The target is a DUF2325 domain-containing protein from Bacillaceae.

Target sequence: MKTVLIVGGRRNKSFEKKGHEKQFRIMHHPAHVKQKKSKKYFESMIKQSDCIILYTDACSHQNMWDIRELSKSHQKPIVYPKGTGTSQALQLAREALEKKQIC

Starting nanobody, numbered sequentially along the chain: QVQLQESGGGLVQAGGSLRLSCAASGRTFGIAEMGWFRQAPGKEREFVAAIDLITDKTYDADSVKGRFAISRDNAKNTVYLQMNSLKPEDTAVYYCAAFGRRREGTLEIDFLYWGQGTQVTVSS

Structure prediction before any mutation:
């Protein structure tokens, strides 16, 4: 079972329900915590995840760069949904995980 | 495939100014944002400033707000960091970074490149 980390946005039941239907474990973190502690906490969560969904409009610019760096250093695929639709975001995560497996 | 070349570092007295430059070369297609980071001995690398190359929006860390300004050359993938009112606490190796995205199939993939760094030393 793959774990999907969602950064930014609002936690909602739709992510948990639709993630469960796609056999994803959902981890959600609001991206407004203090920078220094947030980077270490993000690193822990990113290590525990298989894919990251990042809502760039909903997180600080500093946290966005931290997550970009951590995604590359820990080799975790990251996707950037354009809208708020949970099904579309989870579809992007599935596609990113499938592409990583082929490679 | 992207090379980042920093320049403009050096030794300066507190209260002084420096201007850093970073030129991107190689396969620069898809670069969307460039920025500056710094790392002091024994500390983690920290964000300083960034500019979105599509919108020209700039972003600064709180620790440098009002003192540092990032800008770009519209004709090139070159960014500058103007550093004013320098403090000993600004002493660090300053790194340029470039972030971009390419389409691969149905997905966008991202890339992140770092420069070699340039030393900035602010004496009291």
């Amino acid at each position: 079972m793959k774990t999907v980390l969602i950064v930014g946005g609002r936690r909602n039941k739709s992510f948990e329900k639709k993630g469960h239907e796609k056999q994803f474990r959902i981890m959600h973190h609001p991206a407004h915590v203090k920078q220094k502690k947030s980077k270490k906490y993000f690193e822990s969560m990113i290590k525990q995840s298989d894919c990251i969904i990042l809502y760039t409009d909903a997180c600080s610019h500093q946290n966005m760069w931290d997550i970009r760096e951590l995604s590359k250093s820990h080799q975790k695929p990251i996707v950037y949904p354009k809208g708020t639709g949970t099904s579309q975001a989870l579809q992007l995560a599935r596609e990113a995980l499938e592409k990583k497996q082929i490679c | 495939q992207v090379q980042l070349q920093e320049s403009g570092g050096g030794l300066v007295q507190a209260g002084g100014s420096l201007r850093l430059s970073c030129a991107a070369s190689g396969r620069t297609f898809g670069i969307a944002e460039m920025g500056w980071f710094r790392q002091a001995p024994g500390k983690e690398r920290e964000f300083v400033a960034a500019i979105d190359l599509i919108t020209d929006k700039t972003y600064d860390a709180d620790s440098v707000k009002g003192r540092f300004a990032i800008s770009r050359d519209n004709a090139k993938n070159t960014v500058y960091l103007q550093m004013n009112s320098l403090k000993p606490e600004d002493t660090a190796v300053y790194y340029c970074a470039a972030f971009g995205r390419r389409r691969e199939g149905t997905l966008e993939i991202d890339f992140l490149y770092w420069g070699q760094g340039t030393q900035v030393t602010v004496s009291s």

All structures and binding effects here are computed predictions, not measurements.

## Round 1: Glu33Asn

The binder's Glu33, in CDR1, lies against the target's His61 and Trp65, hydrogen-bonds to both, and forms a salt bridge with Arg68. With Glu33Asn, predicted affinity is far lower, and the starting design remains the running best. The complex cannot be modelled reliably. Asparagine is shorter and neutral, so losing the salt bridge is a plausible cause.

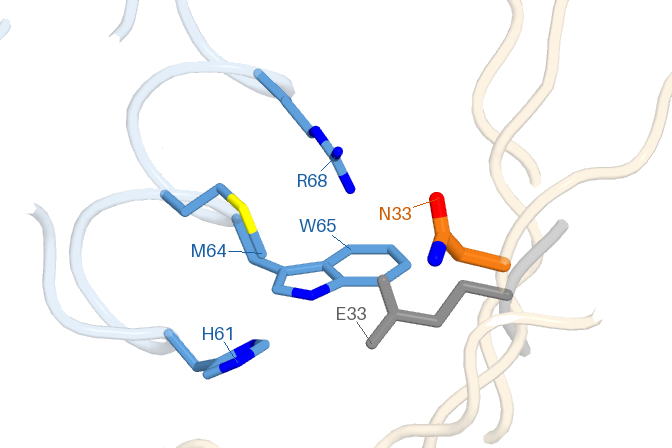
Glu33Asn beside target His61, Trp65 and Arg68, with the old side chain gray, the new one orange and target residues blue. Only one of the repeated predictions is pictured each time, with dashes for its possible hydrogen bonds; the description keeps to bonds found in a majority of the models.

## Round 2: Phe99Asn

Phe99Asn replaces a CDR3 ring that rests on the target's Trp65 and Arg68. Predicted binding is reduced, and the substitution is dropped. Asn99 reaches the same residues, but the pose shifts: Glu33 loses its salt bridge, and the binder's Arg102 approaches the like-charged Arg68. A small amide probably supports this patch less well than a ring.

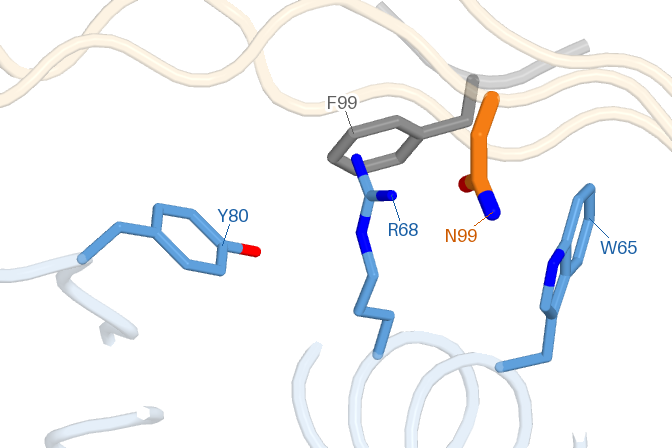
Phe99Asn near target Trp65, Arg68 and Tyr80.

## Round 3: Phe99Glu + Asp110Gln

Phe99 changes along with CDR3's Asp110, which hydrogen-bonds to the target's Tyr80 and makes a backbone hydrogen bond with Lys72. The pair gives lower predicted affinity and is not kept. Glu99 forms a salt bridge with target Arg68, while Gln110 keeps the Tyr80 bond but loses the one to Lys72. The new charge pairing may not repay the lost ring and bond, though the effects cannot be separated.

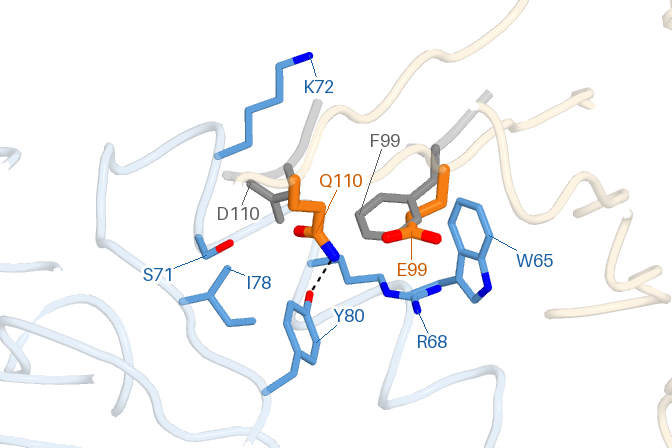
Phe99Glu + Asp110Gln among target Trp65, Arg68, Lys72 and Tyr80.

## Round 4: Glu33Thr + Tyr59Arg

Glu33, the partner of target Arg68, is replaced together with CDR2's Tyr59, which leans on target His61. Predicted binding is sharply reduced, so the starting design stays. No dependable pose emerges. Removing the acid again could be enough, but arginine may contribute.

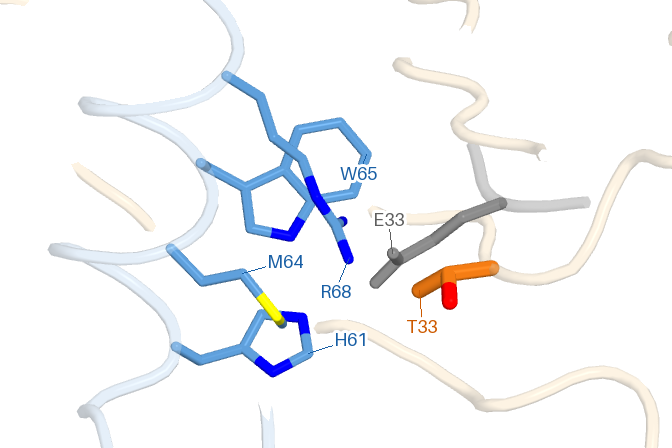
Glu33Thr beside target His61, Trp65 and Arg68.

## Round 5: Thr106Ser + Leu107Ile

In CDR3, Thr106 has no lasting contact with the target, and Leu107 touches the target's Lys99. Predicted binding is essentially unchanged, and neither substitution is kept. Ser106 stays free and Ile107 still meets Lys99, as might be expected of such conservative swaps.

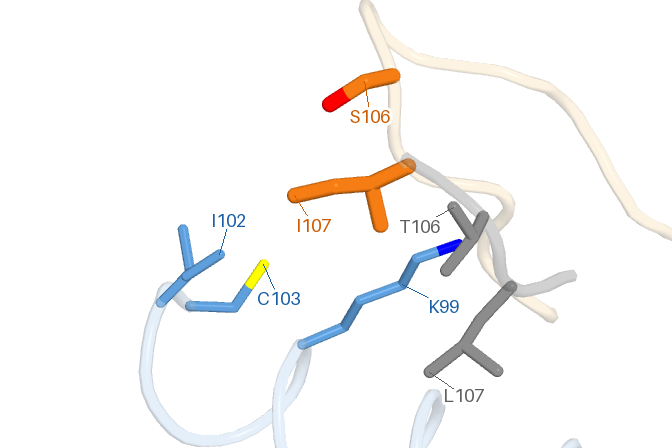
Thr106Ser + Leu107Ile near target Lys99, Ile102 and Cys103, with the old binder laid onto the new pose.

## Round 6: Tyr59Lys

Tyr59Lys replaces the binder's ring beside target His61 with a flexible, positive chain. Predicted affinity is about the same, and the running best stands. Lys59 still touches His61. The binder's Glu33 loses its hold on that histidine, while framework Arg45 and Phe47 gain backbone hydrogen bonds with target Gln62, possibly an even trade.

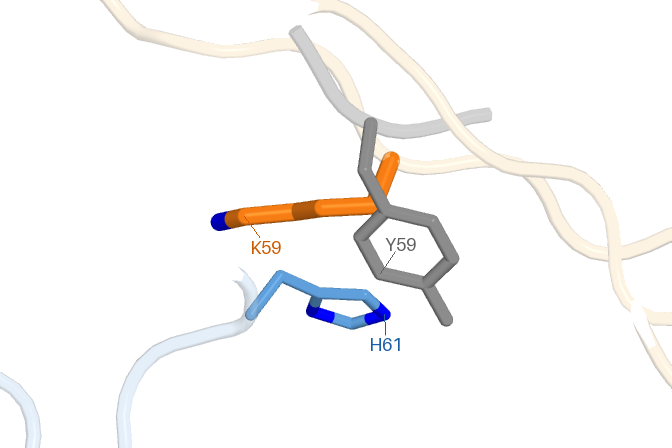
Tyr59Lys next to target His61.

## Round 7: Phe99Trp + Leu107Val

The binder's Phe99 covers target Trp65 and Arg68, and Leu107 meets target Lys99. Predicted affinity is higher after both are replaced, making this the running best. Trp99 keeps the old contacts and extends to target Tyr80, while Val107 stays on Lys99. The binder's Asp110 also gains a salt bridge with Lys72. The larger ring is an appealing explanation, but neither substitution is tested alone.

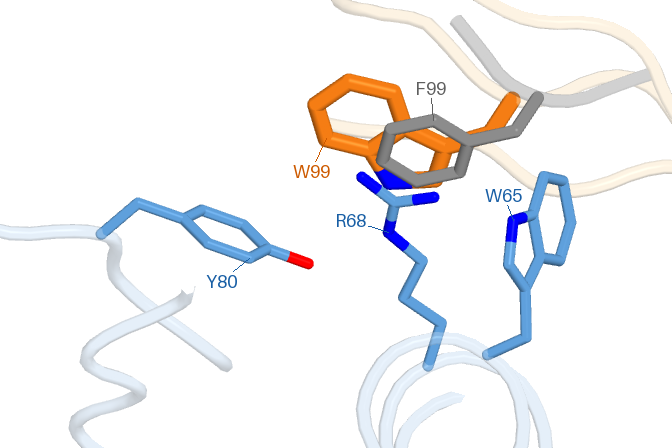
Phe99Trp with target Trp65, Arg68 and Tyr80.

## Round 8: Glu33Phe + Trp99Asp

Both binder residues touch the target's Trp65 and Arg68; Glu33 also bonds to His61, and Trp99 reaches Tyr80. This pair leaves predicted binding greatly reduced and is discarded. The model finds no trustworthy arrangement. Ring and acid have traded places, suggesting that each chemistry needs its own position.

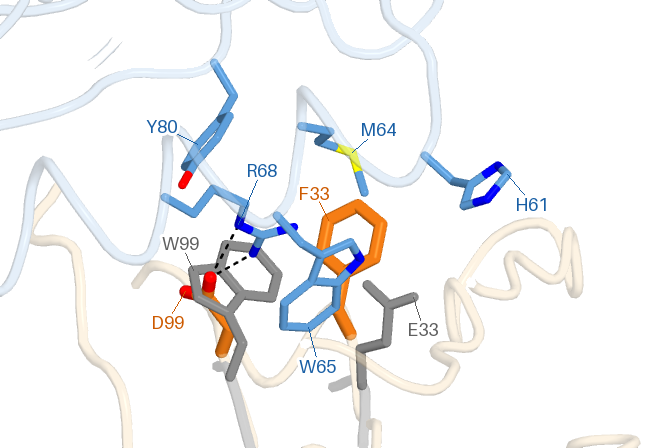
Glu33Phe + Trp99Asp around target His61, Trp65, Arg68 and Tyr80.

## Round 9: Arg101Gln

Arg101, in CDR3, only grazes the target's Tyr80. With Arg101Gln, predicted binding is improved, and the variant becomes the running best. Gln101 is just as peripheral, but Trp99 now hydrogen-bonds to Tyr80 and Asp110 settles against it. Removing a positive charge near the target's Arg68 and Lys82 may let the loop sit more closely.

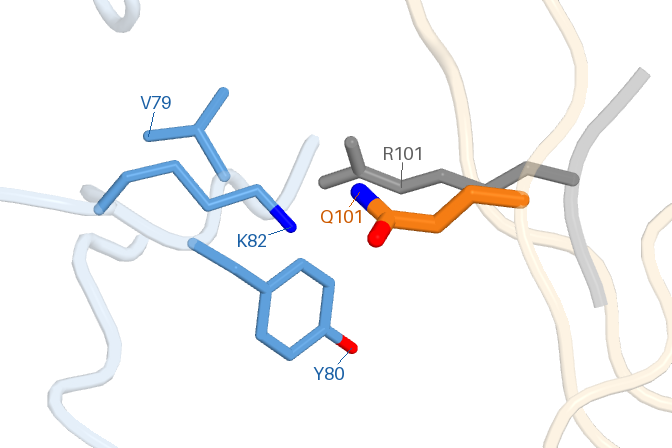
Arg101Gln near target Val79, Tyr80 and Lys82.

## Round 10: Tyr59Pro

Tyr59Pro puts a compact, rigid residue where the binder's tyrosine meets target His61. Predicted binding is effectively unchanged, so the round 9 design stays. Pro59 keeps the contact. Much as with lysine, Glu33 lets go of His61 and Phe47 gains a backbone bond with target Gln62. An aromatic ring seems unnecessary here.

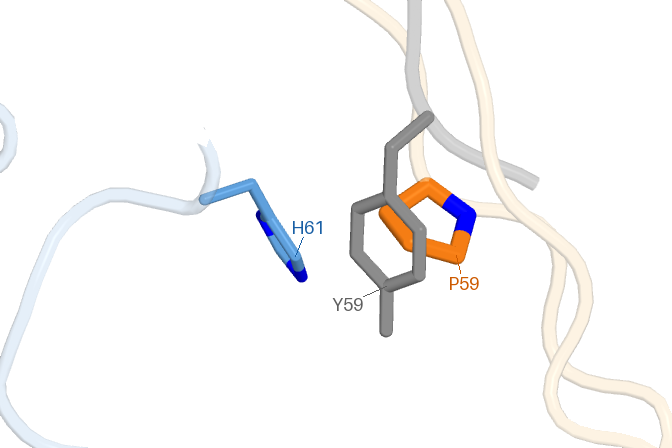
Tyr59Pro next to target His61.

## Round 11: Phe111His

CDR3's Phe111 makes only glancing contact with the target's Lys72. Predicted affinity is much lower for Phe111His, which is set aside. His111 has no persistent target contact, neighbouring Asp110 loses its salt bridge and backbone bond with Lys72, and Trp99 loses its bond to Tyr80. Phenylalanine may act indirectly, holding the loop in shape.

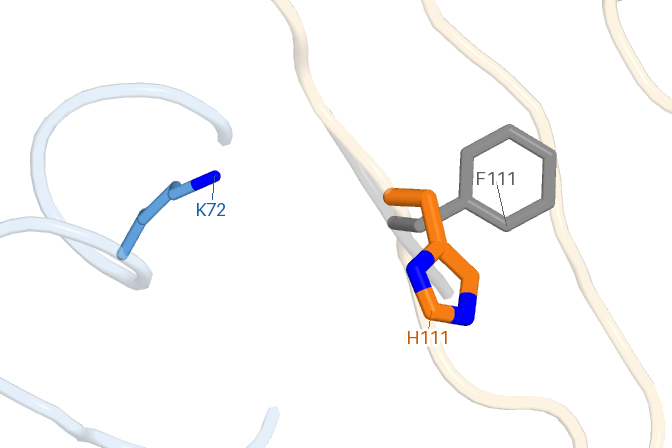
Phe111His near target Lys72.

## Round 12: Tyr59Pro + Glu104Asp

Tyr59, against target His61, changes together with CDR3's Glu104, which just brushes target Lys99. The result is higher predicted affinity, and both substitutions enter the running best. Pro59 stays on His61, while Asp104 lies against Lys99 and forms a salt bridge. Since proline alone made little difference in this background, the shorter acid probably supplies the gain by placing its charge better.

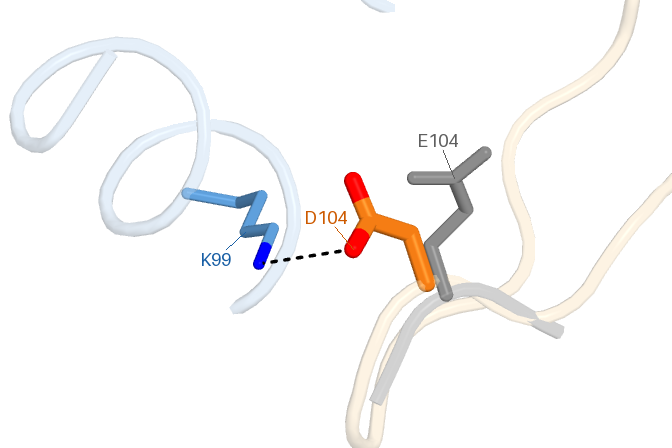
Glu104Asp beside target Lys99.

## Round 13: Leu112His

Leu112, in CDR3, nestles against Trp65, Arg68 and Glu69 on a target helix. Leu112His leaves predicted binding strongly reduced and is not kept. His112 touches Trp65 and Lys72 but leaves Arg68 and Glu69, and framework Trp114 also loses Glu69. A flat, polar ring probably fits this space less well than leucine.

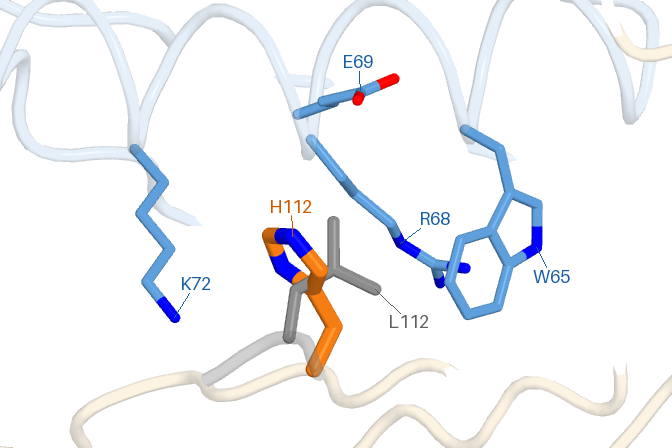
Leu112His among target Trp65, Arg68, Glu69 and Lys72.

## Round 14: Ala97Val + Trp99Leu

In CDR3, Ala97 sits against target Trp65, and Trp99 spans Trp65, Arg68 and Tyr80. Predicted affinity is far lower with this pair, and the round 12 design stays. Both new residues touch Trp65, and Leu99 keeps Arg68, but it loses Tyr80 and the hydrogen bond there. The binder's Glu33 and Phe47 no longer lie against Trp65. Crowding by valine, loss of the indole, or both could be responsible.

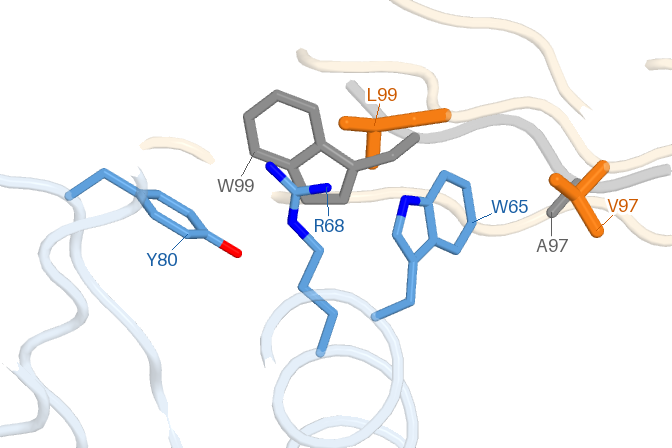
Ala97Val + Trp99Leu with target Trp65, Arg68 and Tyr80.

## Round 15: Gly35Leu + Val107Gly

The binder's Gly35, at the end of CDR1, scarcely reaches target Trp65, while Val107 now rests on target Glu95. Here predicted binding is heavily reduced, and both substitutions are dropped. Leu35 contacts Trp65, but Glu33 and Phe47 lose their packing there. Gly107 leaves Glu95, and Asp104 no longer rests on target Lys99. Added bulk may displace Trp65, and glycine may loosen CDR3; their shares are unknown.

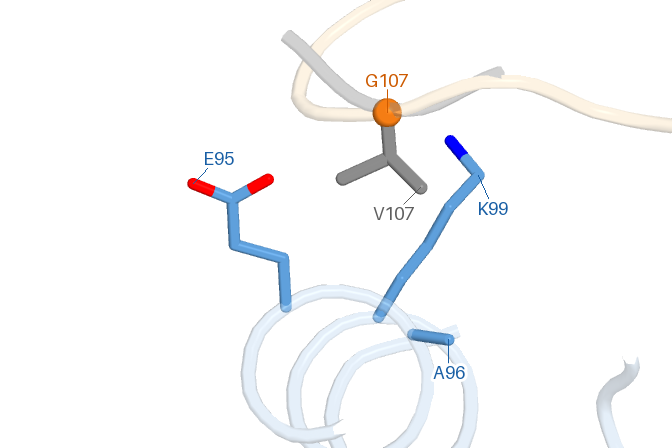
Val107Gly near target Glu95, Ala96 and Lys99.

## Round 16: Pro59Leu

Pro59Leu changes the CDR2 residue resting on target His61. Predicted affinity is much lower, so proline stays. Leu59 still touches His61, and the binder's Glu33 regains its hydrogen bond there. The contacts do not explain the loss, especially as tyrosine and lysine were tolerated earlier.

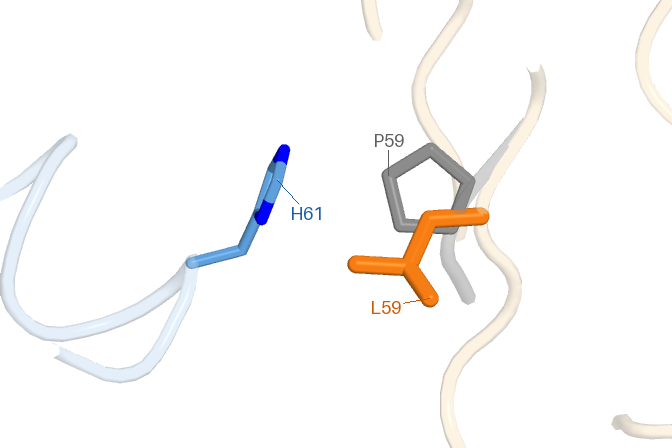
Pro59Leu next to target His61.

## The overall best design

The round 12 design is best overall, carrying Tyr59Pro + Phe99Trp + Arg101Gln + Glu104Asp + Leu107Val. Its interface is modelled with confidence, and its predicted affinity is far higher than at the start.

Final sequence: QVQLQESGGGLVQAGGSLRLSCAASGRTFGIAEMGWFRQAPGKEREFVAAIDLITDKTPDADSVKGRFAISRDNAKNTVYLQMNSLKPEDTAVYYCAAWGQRRDGTVEIDFLYWGQGTQVTVSS

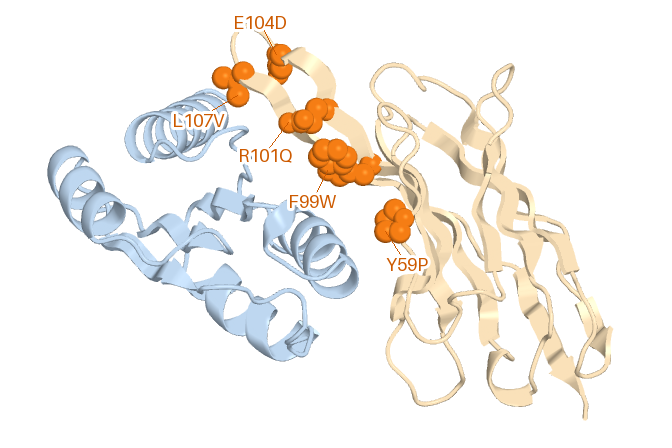
The final complex, with the target pale blue, the binder pale orange and side chains that differ from the start as orange spheres.

## What this target wants

The predictions favor a close fit around the target's Trp65 and Arg68. The binder's Phe37, Phe47, Ala97 and Leu112 surround Trp65 with nonpolar surface, Glu33 pairs with Arg68, and a large aromatic at position 99, tryptophan in the best design, bridges both and reaches Tyr80.

Around this centre, they favor acids facing the target's lysines: Asp110 at Lys72 and Asp104 at Lys99. Neutral glutamine is preferred to arginine at binder position 101, and Phe111 seems to support the loop. Binder position 107 accepts branched aliphatic residues, while position 59 accepts tyrosine, lysine or proline against target His61.

The predictions argue against removing Glu33, placing small polar residues at binder position 99, or using histidine at 111 or 112 or leucine at 59. Extra bulk at binder positions 35 and 97 and glycine at 107 are also suspect, though each was tried only alongside another substitution.